User: The target is peptide methionine sulfoxide reductase MsrB: MKETKGTEKQDAPAEKSEEQWKEVLSKDQYIVLRQKGTEAPFTGKYYANKEKGTYLCAACGQELFSSDTKYDSGSGWPSFFKPLADDKVTLKEDHSHFMERTEVVCSRCGSHLGHVFDDGPKPTGKRFCMNSISMDFKKEE

The starting minibinder is: DYIEERIRYLDELLAEGRLIPDQQRHVRYIRRMLVAIKSGRRDSAEAREEVRRAWKILEKFPA

Here is the predicted structure of the unmutated complex.
Amino acid sequence: MKETKGTEKQDAPAEKSEEQWKEVLSKDQYIVLRQKGTEAPFTGKYYANKEKGTYLCAACGQELFSSDTKYDSGSGWPSFFKPLADDKVTLKEDHSHFMERTEVVCSRCGSHLGHVFDDGPKPTGKRFCMNSISMDFKKEE
Amino acid sequence: DYIEERIRYLDELLAEGRLIPDQQRHVRYIRRMLVAIKSGRRDSAEAREEVRRAWKILEKFPA
């Protein structure tokens, strides 16, 4: 059932049921983006990617991060010190698994991207630790 | 209480195969401390603080 909140119009163009998401996402994508799974460390195709471009939500295509904010955190996952704009992601408290973390979701479709931590570099001090499988990459030409 | 639940979560995490060897060793270390606390023989403020410190490191594994 489509959820409507007040008079705000439905600007989320990817209002899919979970069954519809299973049809358009690979099985591994669905587990991470919709079921909050995590890819194995050091296995993601973008962990070591140094090309210039833009990272997009793999589910809905929204632009999320610039390669300009990507850095090597040594964590095993691609890391960024900020998104393209604050409104590209939504931050949610995550108390799952007896942990105190902040989940990062795509603001457009709600898909799980990863977590943000306070151990990142200047200028923000933030580490947006993202799953490669949650993103597509658009190389700058 | 949450000690048994945390041990079960750590066992699931190890079984999923999504940790590198160093992370696996860290998870097993936490598990060993939790078992010792659960038994009551090693339950102390120092042991619980060590679990807390080790758990904070685990939280940074985006698993």

Reply: Every structure and outcome here comes from a computational prediction, with nothing measured in an assay.

User: The binder's P62, in the loop at its C-terminus, rests against target W77. Is P to Y at position 62 something I'd regret ordering, binding-wise?

Reply: No, it improves predicted binding. Y62 keeps the W77 contact and adds target T38. Binder E59 gains a contact with target E100, while binder K60 loses its salt bridge to target D119. The aromatic ring probably covers more surface than proline can. This variant becomes the template, the design on which new mutations are made.

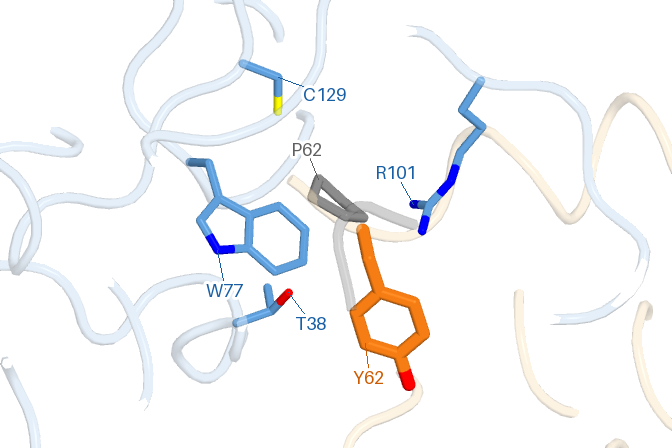
P to Y at position 62 near target T38, W77, R101 and C129, with the old side chain gray, the new one orange and target residues blue. Each close-up shows one of several predicted models, with close polar atoms joined by dashes; some don't hold up in repeat predictions, and the text doesn't count them.

User: Binder Y9 in helix 1 touches target H97 and M99, loop residue I20 touches target F42, and L58 in helix 3 touches target M99. What do Y to E at position 9, I to F at 20 and L to I at 58 do together?

Reply: They greatly weaken predicted binding, so the template stays. The binder cannot be placed on the target with confidence, which leaves no contacts to explain the loss.

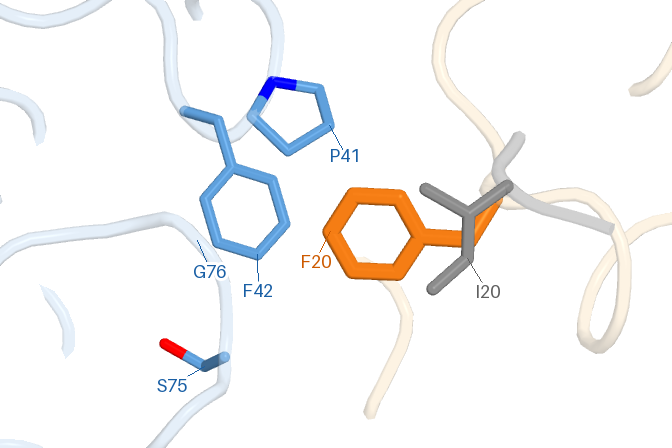
I to F at position 20, with target P41, F42, S75 and G76.

User: Binder R42 in a loop and A45 in helix 3 have no stable target contact, whereas L58 meets target M99. With R to N at position 42, A to P at 45 and L to A at 58, does the variant retain less affinity than the template?

Reply: No, it is predicted to hold more, and all three mutations enter the template. N42 and P45 still lack stable contacts, and A58 only grazes M99. Binder Y62 now reaches M99, and the backbones of K60 and Y62 hydrogen-bond to target R127 and R101, respectively. Binder Y9, R18 and A63 lose their respective contacts with target M99, A40 and H115. The C-terminal end may settle more favorably, but no single mutation can take the credit.

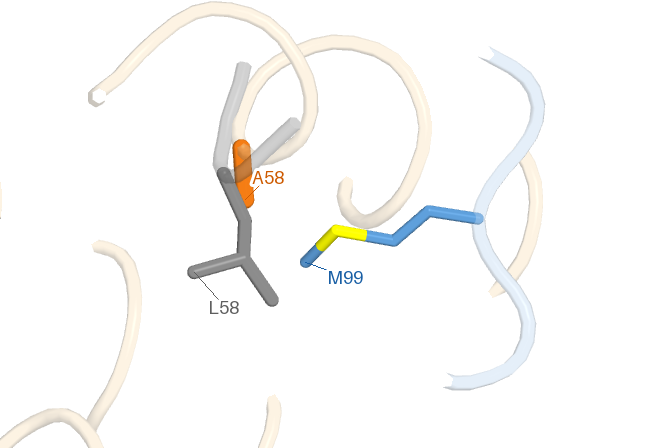
L to A at position 58, beside target M99.

User: Binder F61 in helix 3 only brushes target W77. Can F to M at position 61 be regarded as beneficial for engaging the target?

Reply: No, it is predicted to be detrimental, so F61 stays. M61 makes only glancing contact with target S75 and W77, which does not explain the decline.

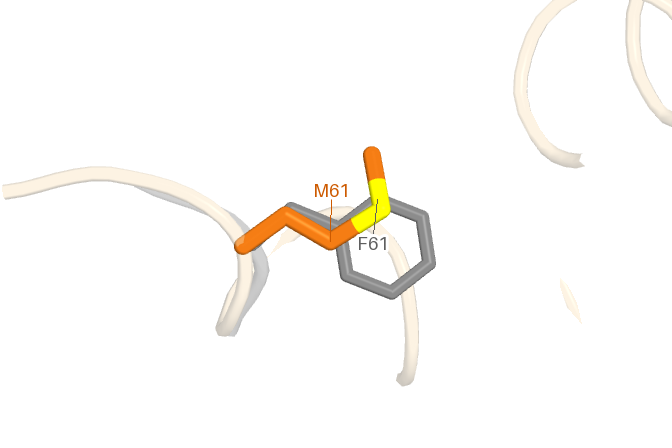
F to M at position 61, with no target residue near enough to draw.

User: Binder loop residue R18 lies against target T38 and P41. For R to L at position 18, which way does binding move, if at all?

Reply: Upward: predicted binding improves greatly, and L18 joins the template. Leucine touches just T38, so added contacts are not the explanation. A compact, nonpolar side chain may suit this uncharged spot better than arginine, which is costly to immobilize and pull away from water.

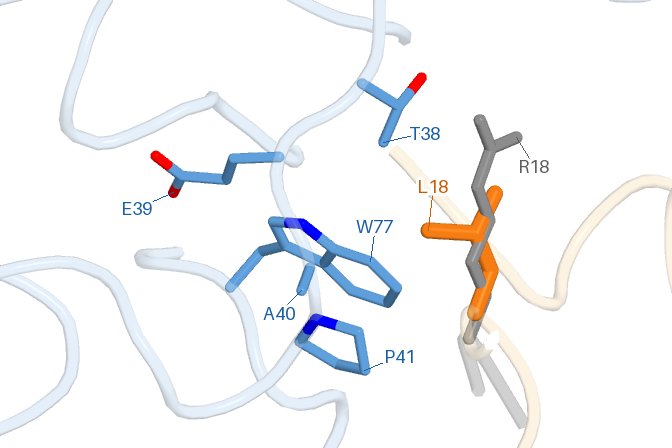
R to L at position 18, with target T38, E39, A40, P41 and W77.

User: Binder E5 in helix 1 touches target F98, L18 touches target T38, and Y62 touches target W77, M99 and R101. Would I regret ordering E to Q at position 5, L to K at 18 and Y to F at 62?

Reply: Probably; predicted binding gets much worse, and the template is unchanged. Q5 still meets F98, but K18 shifts to target A40. F62 keeps W77 and the backbone bond to R101 while losing its packing against M99 and R101. Binder I20 leaves target F42, although Y9 and A63 regain target M99 and H115. Restoring a charge at 18 and removing the hydroxyl at 62 are both plausible causes.

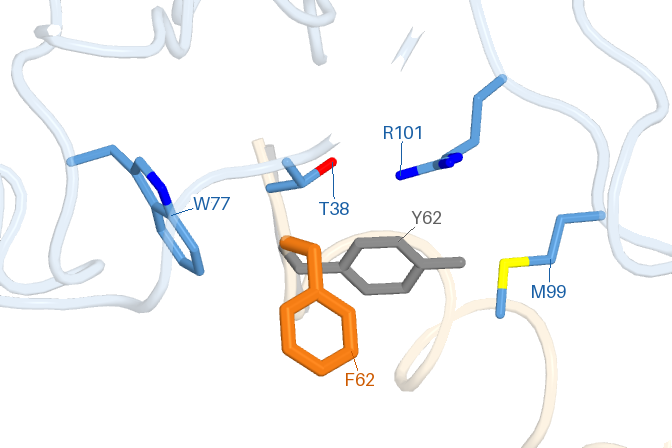
Y to F at position 62, with target T38, W77, M99 and R101.

User: In helix 3, binder E59 lies against target M99, E100 and R101 and hydrogen-bonds to the E100 backbone. K60 contacts target F117 and R127, and nearby Y62 contacts target W77, M99 and R101. What do E to A at position 59, K to R at 60 and Y to F at 62 do to binding?

Reply: They weaken it sharply in the prediction, so none is kept. R60 preserves the lysine's contacts, but A59 loses E100, hydrogen bond included, and F62 again loses packing against M99 and R101. Binder L18 moves from target T38 to A40, while Y9 and A63 regain target M99 and H115. The losses at 59 and 62 seem the likeliest causes, though they cannot be separated.

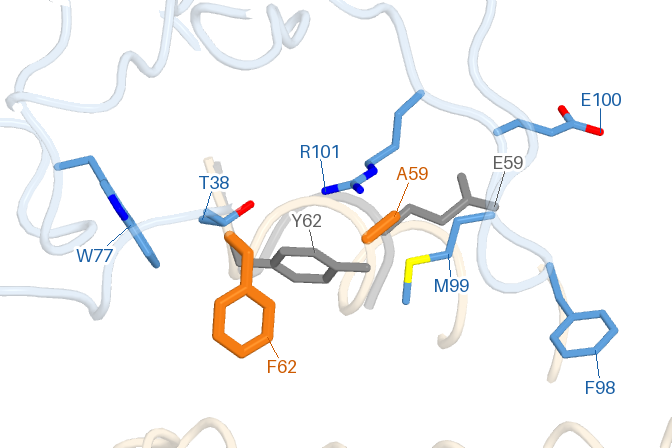
E to A at position 59 and Y to F at 62, with target T38, W77, F98, M99, E100 and R101.

User: Binder E5 meets target F98, I20 meets target F42, and E59 meets target M99 through R101. With E to Q at position 5, I to H at 20 and E to Q at 59, is less affinity retained than in the template?

Reply: Yes, far less is predicted, and the template stands. No reliable arrangement of the complex emerges. A more polar residue beside F42 or the loss of negative charge beside R101 could each contribute.

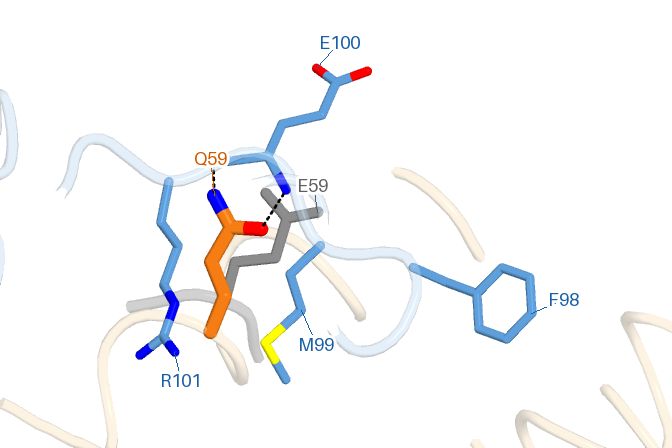
E to Q at position 59, with target F98, M99, E100 and R101.

User: Binder W55 in helix 3 sits against target F98 and M99 and hydrogen-bonds to the F98 backbone. Can W to F at position 55 be considered beneficial?

Reply: No, it is highly detrimental to modelled binding, so W55 remains. F55 keeps only M99, and binder I20 loses target F42. Phenylalanine is smaller and lacks tryptophan's ring NH, which probably explains why both the packing and the hydrogen bond with F98 disappear.

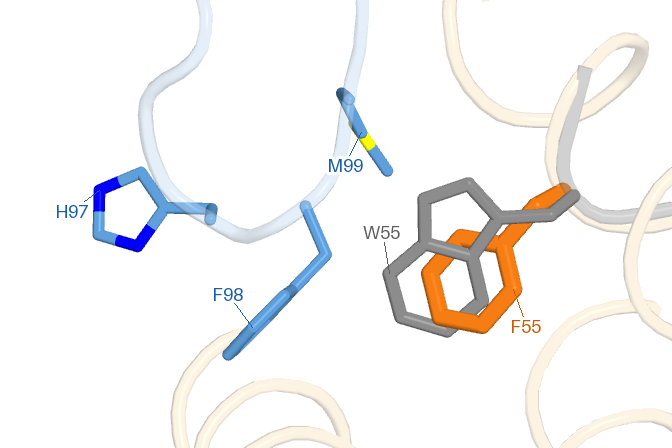
W to F at position 55, with target H97, F98 and M99.

User: The binder's terminal A63 touches target W77 and C129, and its backbone bonds to target T38. E59 contacts target M99 through R101, and K60 contacts target F117 and R127. Which direction does binding take with E to I at position 59, K to E at 60 and A to L at 63?

Reply: Downward: predicted binding deteriorates severely, and the template is retained. The binder's placement is too uncertain to read contacts from. Isoleucine cannot make the side-chain hydrogen bond at 59, E60 may be repelled by target D119, and L63 may be too bulky, but their shares are unknown.

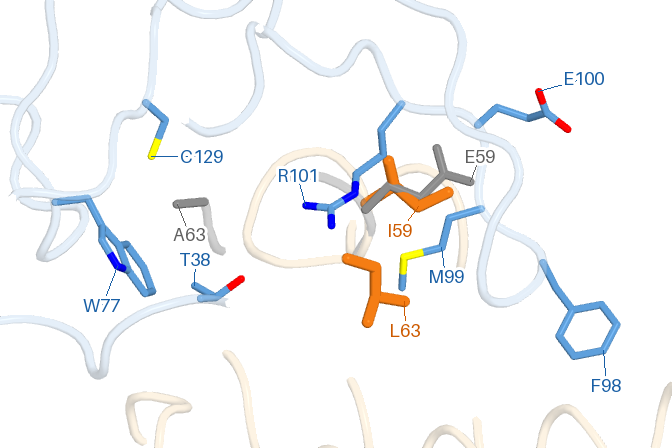
A to L at position 63 and E to I at 59, laid onto the template's pose, with target T38, W77, F98, M99, E100, R101 and C129.

User: Binder R6 in helix 1 leans on target F98, while E59 and Y62 share target M99 and R101. Is R to I at position 6, with E to L at 59 and Y to F at 62, an order I'd regret?

Reply: Probably; computed binding is far worse, so the template stays. There is no trustworthy bound structure. All three mutations remove polar groups, suggesting that nonpolar bulk alone is not enough across these sites.

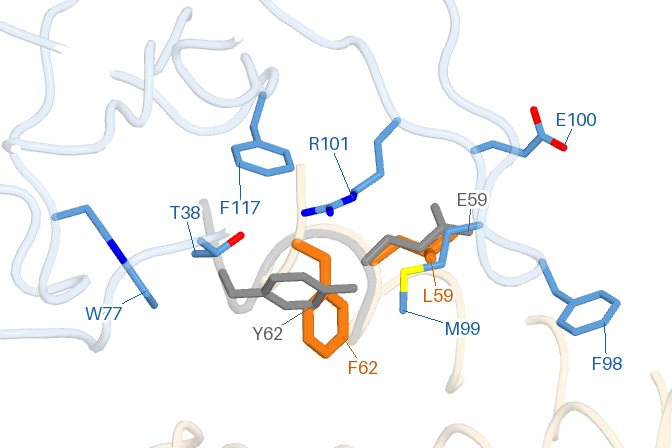
E to L at position 59 and Y to F at 62, laid onto the template's pose, with target T38, W77, F98, M99, E100, R101 and F117.

User: Binder F61 has just that light contact with target W77. What does F to Y at position 61 do to binding?

Reply: Nothing notable; predicted binding holds steady, and the template keeps F61. Y61 also only skims W77. Since tyrosine is tolerated and methionine fares worse, an aromatic ring here may help support the binder's own shape.

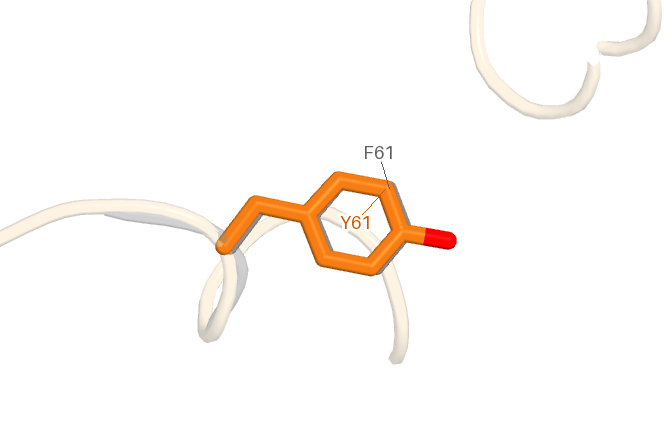
F to Y at position 61, with no target residue near enough to draw.

User: Binder R6, L18 and I20 touch target F98, T38 and F42, respectively. Does a variant with R to I at position 6, L to W at 18 and I to V at 20 retain less affinity than the template?

Reply: Yes, it is expected to retain much less, and it is set aside. Its position on the target is unresolved. Tryptophan might crowd the T38 loop or valine fall short of F42, but the change at 6 could matter too.

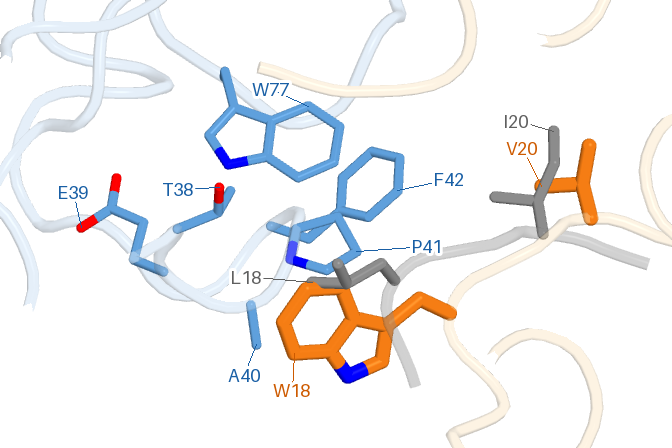
L to W at position 18 and I to V at 20, with target T38, E39, A40, P41, F42 and W77.

User: Binder E59 bonds to the backbone of target E100 and touches target M99 and R101. Can E to R at position 59 alone be regarded as beneficial?

Reply: No, it is predicted to be very detrimental, with no dependable docked arrangement, so E59 stays. A longer, positive side chain probably disrupts the backbone bond and repels R101. Every combination that replaces E59 also fares badly, consistent with a preference for glutamate.

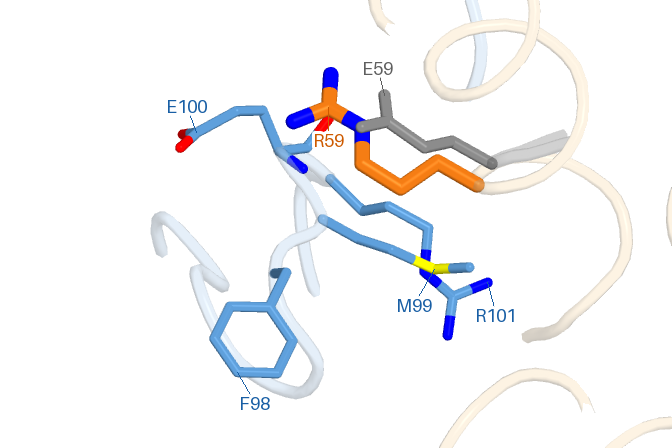
E to R at position 59, laid onto the template's pose, with target F98, M99, E100 and R101.

User: Binder Y62 nestles against target W77, M99 and R101. For Y to L at position 62, what is the direction of any change?

Reply: Downward: modelled binding falls steeply, and Y62 is kept. The variant has no convincing placement. Leucine probably lacks the reach and flat surface that let tyrosine span these residues.

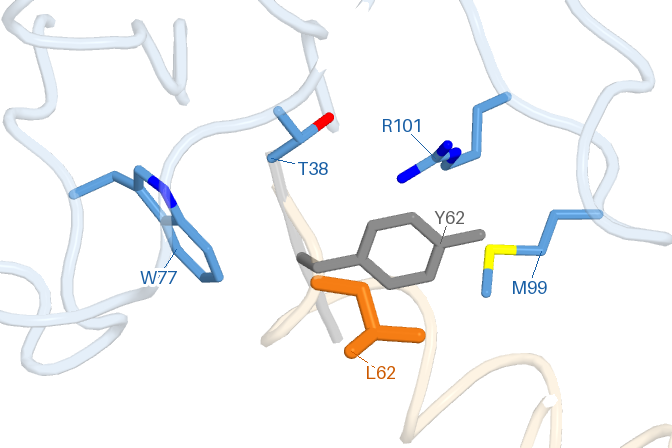
Y to L at position 62, with target T38, W77, M99 and R101.

User: Binder A63 tucks against target W77 and C129, with its backbone bonded to target T38. Would I regret ordering A to W at position 63?

Reply: Probably; predicted binding gets far worse, so A63 stays. The complex is too uncertain to show new contacts, but tryptophan is likely too large for the space alanine occupies.

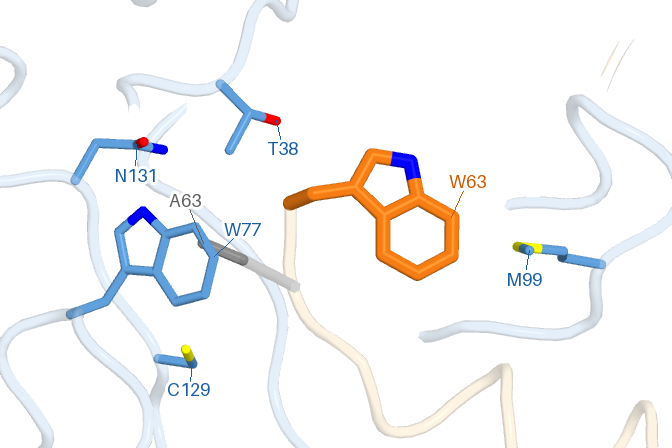
A to W at position 63, laid onto the template's pose, with target T38, W77, M99, C129 and N131.

User: Which design comes out best, and what does this target want from a binder?

Reply: The best carries R to L at position 18, R to N at 42, A to P at 45, L to A at 58 and P to Y at 62. It is predicted to bind far better than the start, with a confidently modelled interface.

Its sequence is: DYIEERIRYLDELLAEGLLIPDQQRHVRYIRRMLVAIKSGRNDSPEAREEVRRAWKIAEKFYA

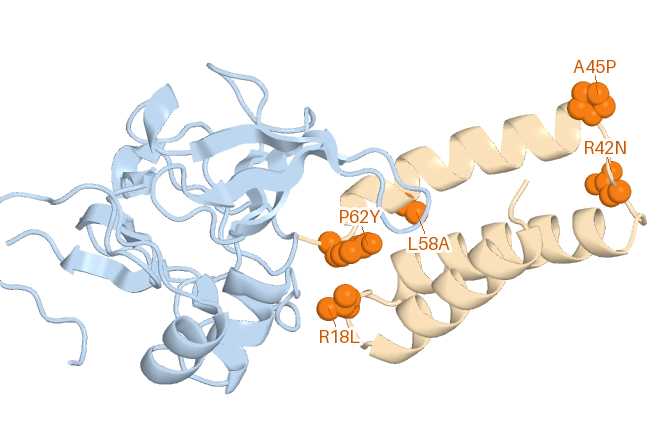
The final complex, with the target pale blue, the binder pale orange and side chains that differ from the start as orange spheres.

The predictions favor a binder that grips the target's F98 to R101 stretch through both packing and hydrogen bonds. That means tryptophan at binder position 55, glutamate at 59 and tyrosine at 62, followed by a small alanine at 63 against target W77 and C129. They also favor leucine over arginine at 18, beside target T38, and an aromatic ring at 61.

Binder Y2, E5 and R6 surround target F98, while Y9, I20 and K60 meet target H97, F42 and F117, respectively. None of these is mutated alone, so their preferences are less certain.

The predictions argue most clearly against a smaller ring at 55, a positive charge at 59, methionine at 61, leucine at 62 and a bulky residue at 63. Phenylalanine at 62 is also suspect, though it appears only alongside other mutations.